The surface covered by this nanobody lay on an RRM domain-containing protein from the leech Helobdella robusta. It ran across helices, their adjoining loops and part of a strand, forming a patch of leucine and valine side chains bordered by polar and charged groups.

Target sequence: EVDGRSIWVGNVDYGATLKGMNKHFEQCGLIKSTKILRDKYSGKPKGFAYIEFLDVVSIKLALKLNESLFCGRQIKVTAKRTNIHGLSTTDRKPRGRGIRSRG

Starting nanobody: QVQLQESGGGLVQAGGSLRLSCAASGRTSSIYSMGWFRQAPGKEREFVAAIRLSSGSTYDADSVKGRFAISRDNAKNTVYLQMNSLKPEDTAVYYCAALVPRSGSLKYSARTYWGQGTQVTVSS

Predicted complex (target, then binder):
Amino acid sequence: EVDGRSIWVGNVDYGATLKGMNKHFEQCGLIKSTKILRDKYSGKPKGFAYIEFLDVVSIKLALKLNESLFCGRQIKVTAKRTNIHGLSTTDRKPRGRGIRSRG
Amino acid sequence: QVQLQESGGGLVQAGGSLRLSCAASGRTSSIYSMGWFRQAPGKEREFVAAIRLSSGSTYDADSVKGRFAISRDNAKNTVYLQMNSLKPEDTAVYYCAALVPRSGSLKYSARTYWGQGTQVTVSS
Repeated sequence: EVDGRSIWVGNVDYGATLKGMNKHFEQCGLIKSTKILRDKYSGKPKGFAYIEFLDVVSIKLALKLNESLFCGRQIKVTAKRTNIHGLSTTDRKPRGRGIRSRG
Repeated sequence: QVQLQESGGGLVQAGGSLRLSCAASGRTSSIYSMGWFRQAPGKEREFVAAIRLSSGSTYDADSVKGRFAISRDNAKNTVYLQMNSLKPEDTAVYYCAALVPRSGSLKYSARTYWGQGTQVTVSS
């Protein structure tokens, strides 16, 4: 369920901060946690982050920030996990009754 | 616009209780959810609890589960955080937040409004 309320954010500038990430994504909903991933030994950023929202509805809004400009870079935003209905790692979707791709 | 005012903070002994209030004013009918965050000195702000105003559904951080309870008034413009079994680790500035969707729904985007904070200090 936590993964169902979370996004993965890629292409994150090494100068990005938790405060800056939160400010960028607050338009999508209340944020429970943000983690900018860093190499454990060197402390250098890995270039991506996870954000967990309080409500799954925020994922739809967050996916609209894919390719938005943040810290001078176009970030990648995808859903972190597997329980989100209709979301996949490919753009292939079941045909039919009411399931549409997300933006 | 939405303005938020927290109250109810103070000094309390470990094991004690406090009740925080957050009163919203302005365009309060557009608020989707409200919640509480806290920030201890030298730490990042962290989520505490939230409530979706339409349904009354609540969300709690693991660190406060079973000890804190968020609730709302009948008019849905004030939320409360009942804090029981307080620990020194709960010492922080507590901030109220409100999520307001653009156009009355989360279809497009939303905005988060923050209060100024209220200090809670738990002595051992």

All structures and binding outcomes described here came from computation, not measurement. Residues are numbered sequentially along each chain, without an antibody numbering scheme. In each round, a script made one or more substitutions in the parent, the best design up to that point.

Round 1 combined Y32D in CDR1 with L106F and S109I in CDR3. L106 had rested on the target's V57 and L61, while Y32 only grazed target D55 and V57, and S109 grazed target Q27 and L61. The variant was expected to be a weaker binder than the starting design. It could not be placed reliably on the target, and no single substitution could be blamed.

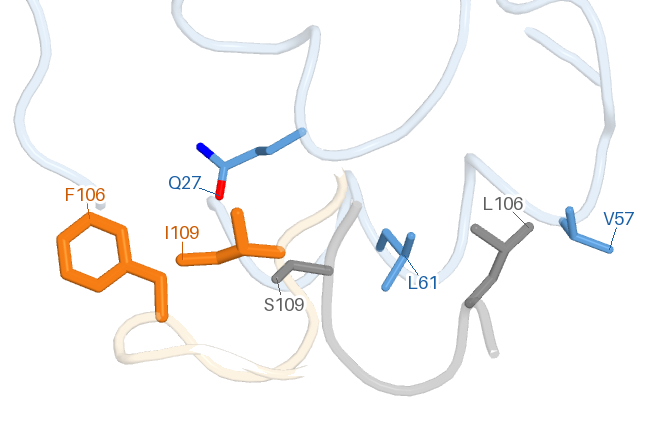
L106F and S109I are overlaid on the parent's pose near target Q27, V57 and L61, with old side chains gray, new ones orange and target residues blue. The close-ups each come from a single predicted structure, whose polar contacts are dashed; the discussion ignores those that don't recur across predictions.

Round 2 tried A97T at the base of CDR3, where alanine had made slight contact with target L30. A weaker binder was predicted, with no dependable model of the complex. The larger, branched threonine may have fitted poorly there.

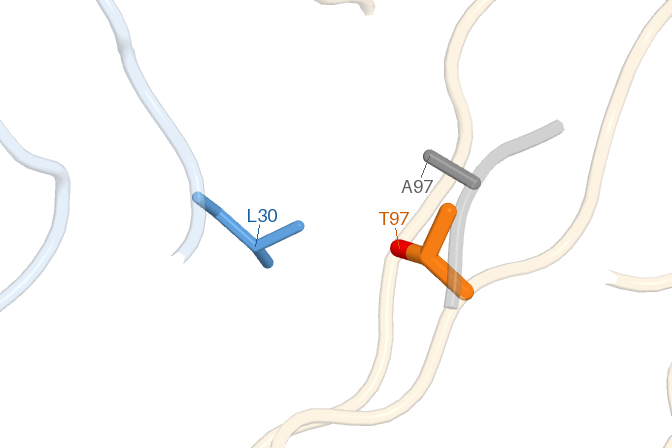
A97T is shown beside target L30.

In round 3, L99K replaced a CDR3 leucine that lay against the target's loop residues G29 and L30. This design was also expected to be a weaker binder. Its placement was uncertain, but a charge would plausibly be costly to bury against a nonpolar loop.

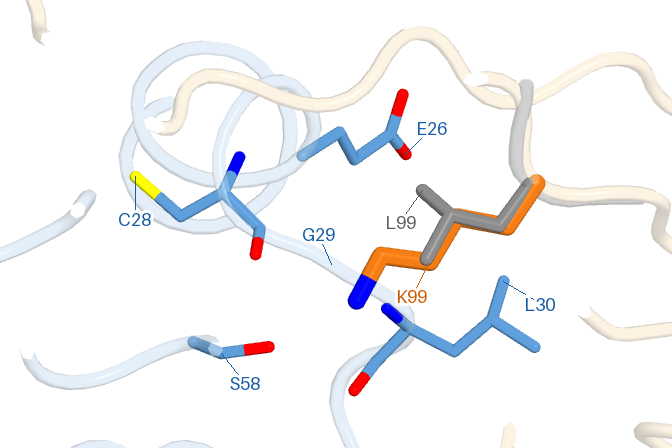
L99K is overlaid on the parent's pose with target E26, C28, G29, L30 and S58.

Round 4 tested S109I alone, changing the serine that skirted target Q27 and L61. The prediction was again for a weaker binder, with no trustworthy contacts to explain it. Because this substitution was unfavorable by itself, round 1 said little about its two companions.

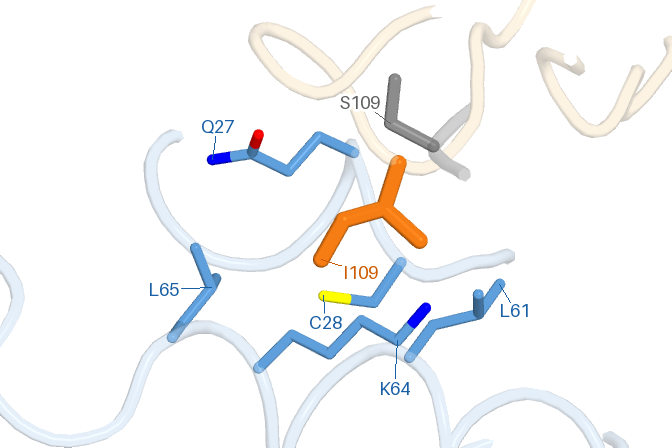
S109I appears with target Q27, C28, L61, K64 and L65.

Round 5 brought together S33K in CDR1 and A110L and T112R in CDR3. S33 had brushed target L30, A110 had shared a backbone-to-backbone hydrogen bond with target Q27, and T112 had leaned on target E26 while hydrogen-bonding to its backbone. The combination was expected to be a weaker binder and had no well-defined binding orientation. All three side chains grew, so crowding was one possible cause.

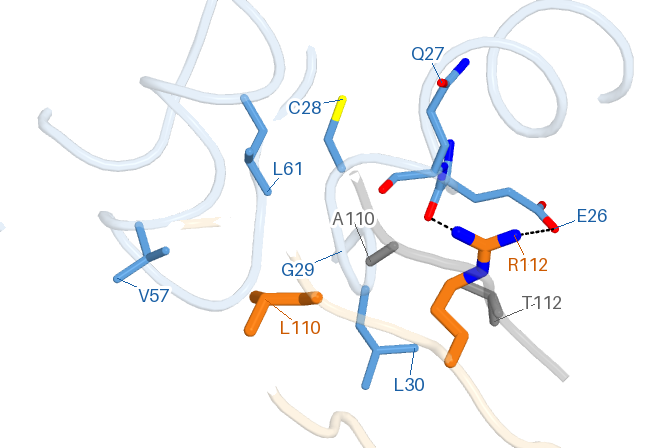
T112R and A110L are shown with target E26, Q27, C28, G29, L30, V57 and L61.

Round 6 made L106D, at the leucine covering target V57 and L61. The result was predicted to be a weaker binder. No reliable complex emerged, although a carboxylate would presumably be a poor partner for these hydrophobic helix residues.

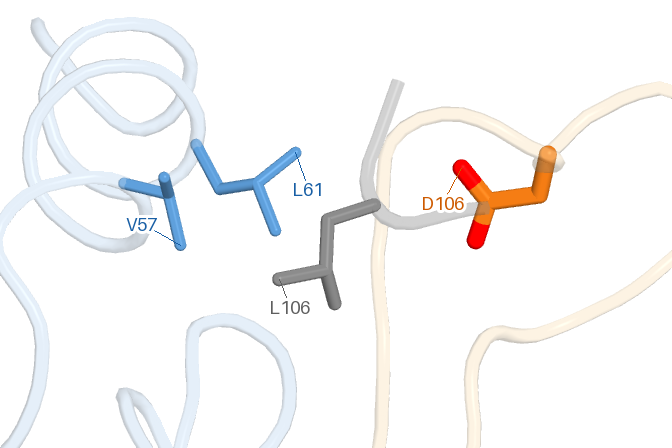
L106D is superimposed on the parent's pose beside target V57 and L61.

In round 7, M34L altered a CDR1 methionine that scarcely reached target L30. It too was expected to give a weaker binder. The variant's position on the target was unresolved, and the contacts offered no explanation.

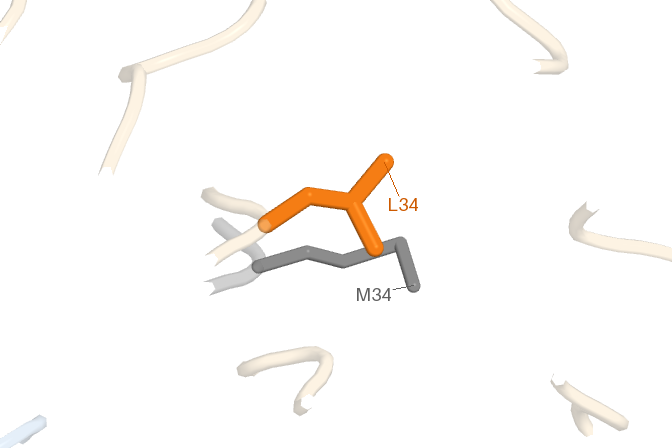
M34L is shown with no target residue near enough to draw.

Round 8 returned to the leucine over target G29 and L30 with L99H. A weaker binder was expected, and the model settled on no convincing arrangement. Histidine may have been too polar for this site, as lysine had seemed to be.

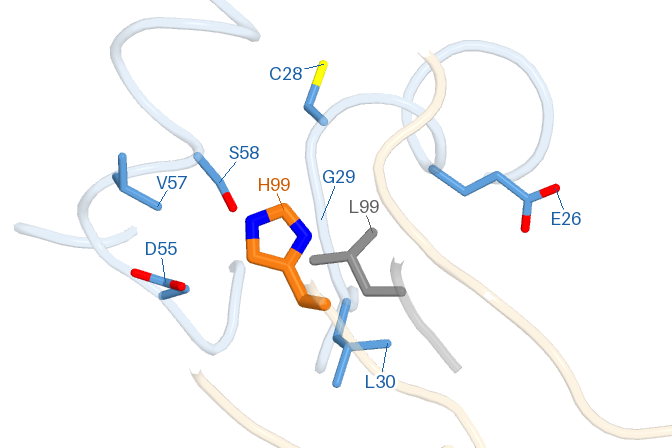
L99H appears among target E26, C28, G29, L30, D55, V57 and S58.

Round 9 introduced A50Y in CDR2, where alanine had only just reached target L54. This variant was expected to be a much stronger binder and replaced the starting design as parent. Y50 packed against target L30 and L54 and hydrogen-bonded to target D55, while the binder's Y59 gained contact with the same L54. Tyrosine probably suited the site because its ring could fill space beside the leucines while its hydroxyl found a polar partner.

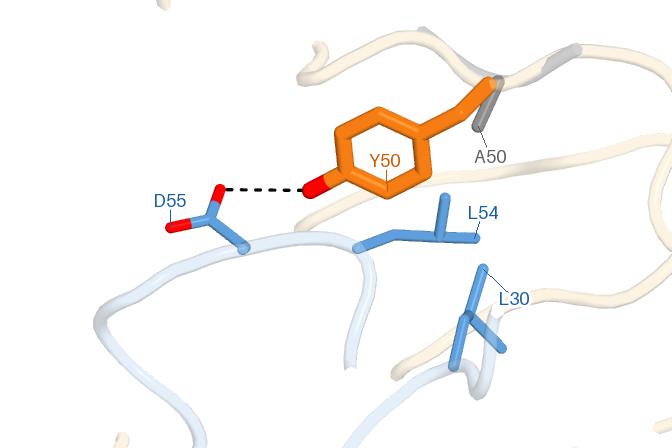
A50Y is shown with target L30, L54 and D55.

Round 10 applied L99I to the new parent, exchanging the leucine on target G29 and L30 for its isomer. The prediction was for a much weaker binder, without a credible bound structure. Isoleucine is similarly hydrophobic but branches closer to the backbone, which suggested that shape mattered here as well as polarity.

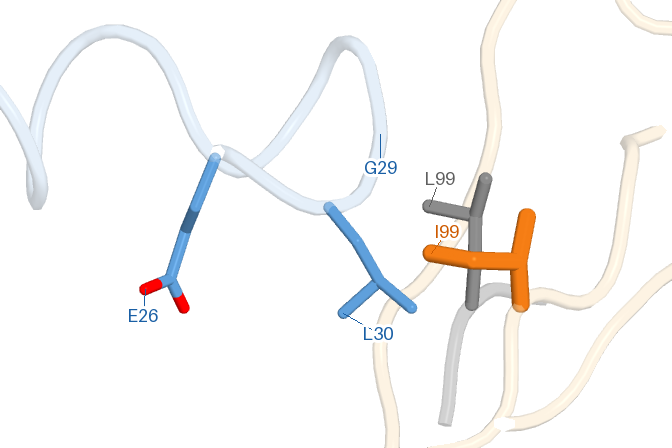
L99I is drawn beside target E26, G29 and L30.

In round 11, R52K changed the CDR2 arginine that formed a salt bridge with target D55. The variant was expected to be a stronger binder, so K52 was carried forward with Y50. Lysine kept the salt bridge. Its smaller charged group may have fitted more easily, though the contacts themselves did not account for the gain.

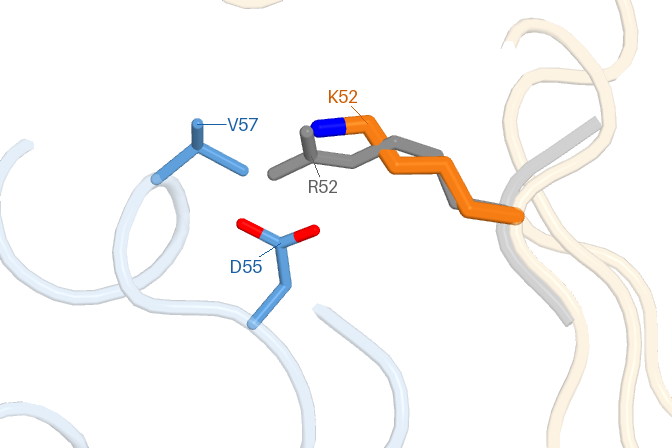
R52K appears next to target D55 and V57.

Round 12 made T112S. In this parent, the threonine hydrogen-bonded to the backbone of target E26 and packed against both that residue and target L30. A much weaker binder was predicted. Serine preserved the hydrogen bond but lost the packing, implying that threonine's methyl group did considerable work.

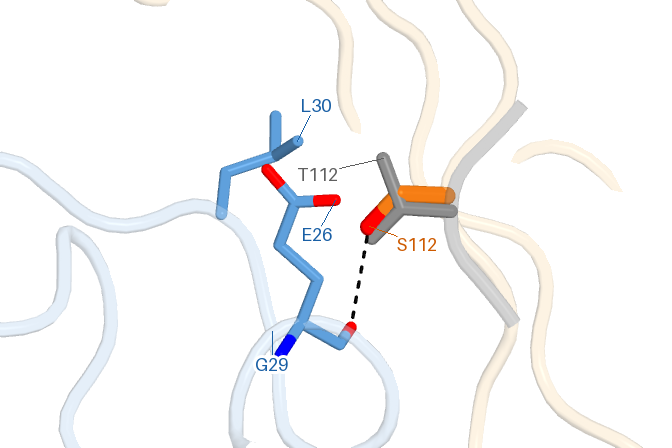
T112S is shown with target E26, G29 and L30.

Round 13 tested Y32D alone, at a tyrosine that by now rested on target V57. The design was expected to be a much weaker binder and could not be positioned with confidence. Losing the ring probably uncovered the valine, and the new negative charge may have been repelled by target D55.

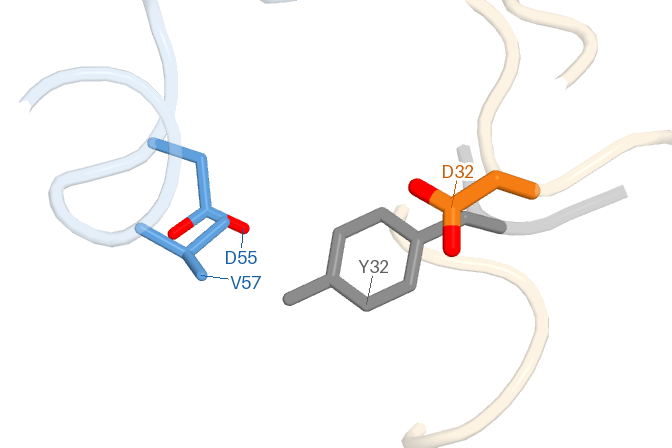
Y32D is drawn with target D55 and V57.

In round 14, L106G removed the side chain lying across target V57 and L61. This was predicted to make a much weaker binder, again with no secure placement. Lost hydrophobic contact was a likely cause, in keeping with L106D, and glycine may also have loosened CDR3.

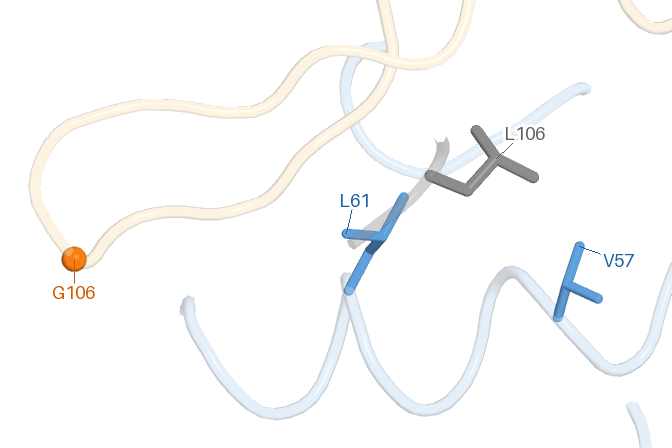
L106G is overlaid on the parent's pose near target V57 and L61.

Round 15 tried L99F at the leucine facing target G29 and L30. The variant was expected to bind about as well as the parent and was not adopted. Phenylalanine kept those contacts and extended to target C28 and L61. However, the binder's L106 came away from target V57 and L61, and its K107 lost a backbone hydrogen bond to target K64, so gains and losses may have cancelled.

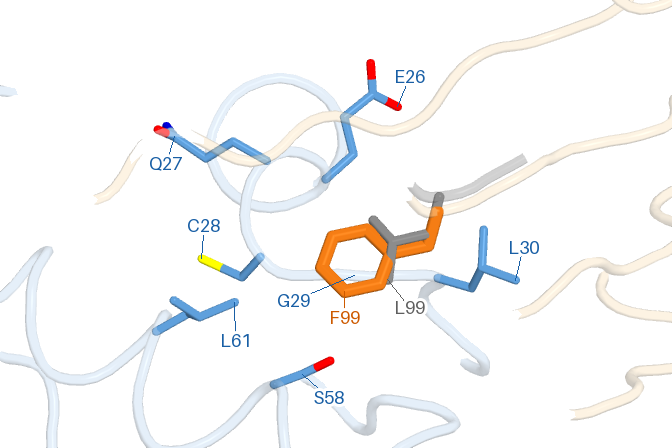
L99F appears with target E26, Q27, C28, G29, L30, S58 and L61.

Round 16 combined L99F, S109R and A110G in CDR3. L99 had covered target G29 and L30, S109 had lightly touched target Q27 and L61, and A110 had bonded to the backbone of that glutamine. Together they were expected to give a stronger binder, and all three joined Y50 and K52 in the parent.

F99 spread over the target's Q27 to L30 stretch and its L61. R109 hydrogen-bonded to target Q27 and lay against target Q27, C28 and L65, while G110 preserved the backbone bond. The binder's L106 gave up target L61. Since L99F alone had made little difference, the gain seemed to need at least one of the other substitutions. Arginine's reach and glycine's flexibility were both plausible contributors, but neither was tested separately.

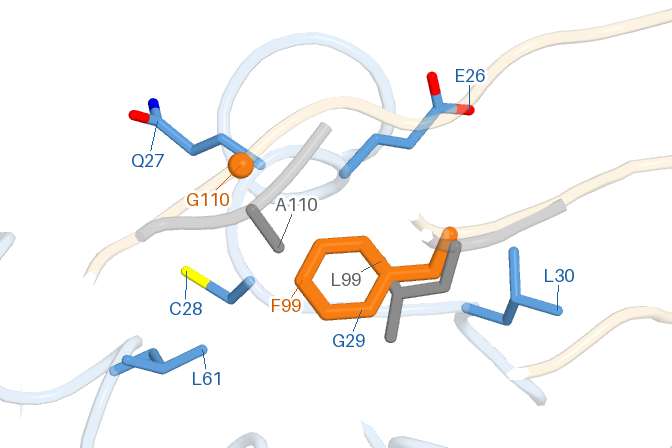
L99F and A110G are shown with target E26, Q27, C28, G29, L30 and L61.

Round 17 made Y32R and G35W in CDR1 and K107Y in CDR3. Y32 now hydrogen-bonded to target D55 and packed against it and target V57. G35 lay at the fringe of target L30, and K107 made its backbone hydrogen bond to target K64. A much weaker binder was expected, with no reliable geometry. Tryptophan may have lacked room in place of glycine, but the three effects could not be separated.

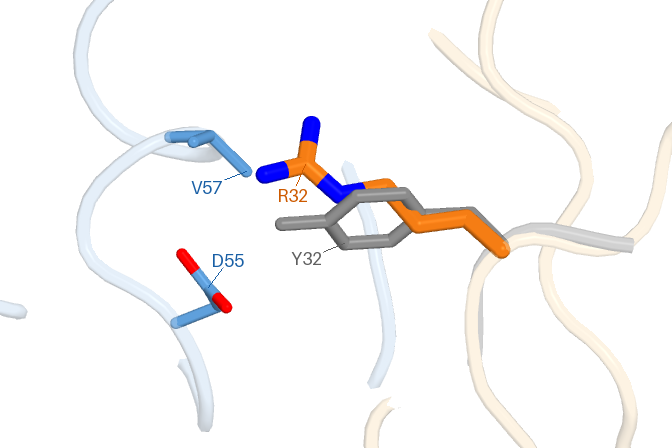
Y32R is superimposed on the parent's pose beside target D55 and V57.

Round 18 grouped Y32R with Y50A and L106S. Y32 had engaged target D55 and V57, Y50 had contacted target L30, L54 and D55, and L106 had rested on target V57. The variant was predicted to be a weaker binder.

R32 formed a salt bridge with target D55 and still touched the valine, but A50 reached only target L54, and S106 made no lasting contact. Elsewhere, binder F37 and K52 gained packing on target I31 and D55, respectively, while binder F47, K107 and R109 lost their respective contacts with target L54, K64 and C28. The losses apparently outweighed the new salt bridge, consistent with earlier results at binder positions 50 and 106.

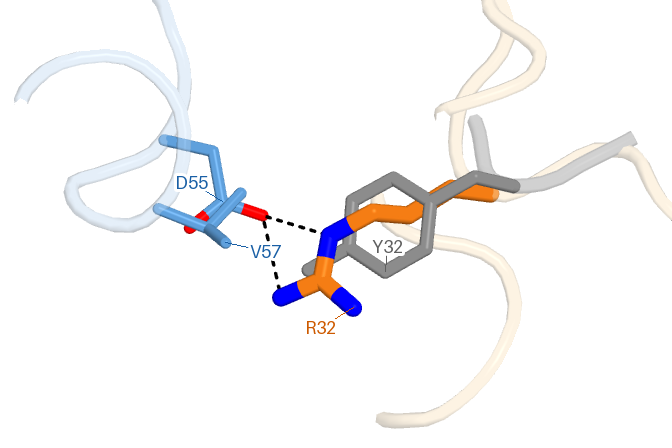
Y32R is shown near target D55 and V57.

In round 19, L106M replaced the leucine resting on target V57. The design was expected to be neither a stronger nor a weaker binder, and the parent was retained. Methionine touched both V57 and L61 on the target, but the binder's F99 lost its contact with L61, suggesting that coverage had simply passed from one side chain to another.

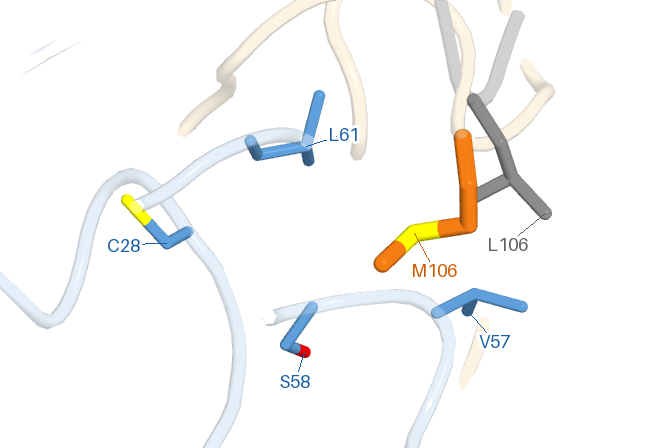
L106M appears with target C28, V57, S58 and L61.

The best design overall came from round 16. It carried A50Y, R52K, L99F, S109R and A110G, had a confidently modelled interface, and was expected to be a much stronger binder than the starting nanobody.

Final sequence: QVQLQESGGGLVQAGGSLRLSCAASGRTSSIYSMGWFRQAPGKEREFVAYIKLSSGSTYDADSVKGRFAISRDNAKNTVYLQMNSLKPEDTAVYYCAAFVPRSGSLKYRGRTYWGQGTQVTVSS

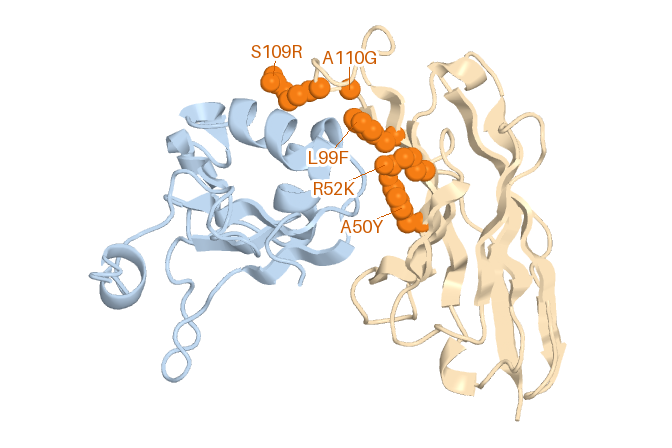
The whole final complex is shown with the target pale blue, the binder pale orange and side chains that differ from the start as orange spheres.

Taken together, the predictions favored a binder that covered the target's hydrophobic L30, L54, V57 and L61 while pairing with the polar groups around them. The clearest gain came from tyrosine at binder position 50, which did both. Tyrosine at 32 and lysine at 52 joined it around target D55, with lysine preferred to arginine for the salt bridge.

In CDR3, the predictions favored leucine or phenylalanine at 99, leucine or methionine at 106, and threonine at 112. Arginine at 109 and glycine at 110, both bonded to target Q27, were favored as a set with F99. The binder's K107 and its residues E44, F47, Y59 and W114 completed the modelled interface, though none was varied alone.

The substitutions to avoid, by these predictions, were lysine, histidine or isoleucine at binder position 99, aspartate at 32 or 106, isoleucine at 109, and the trimming of 106 to glycine or 112 to serine. Even M34L and A97T, modest changes at positions with little target contact, were disfavored. Added contacts did not ensure a stronger predicted binder when neighboring residues lost theirs in exchange.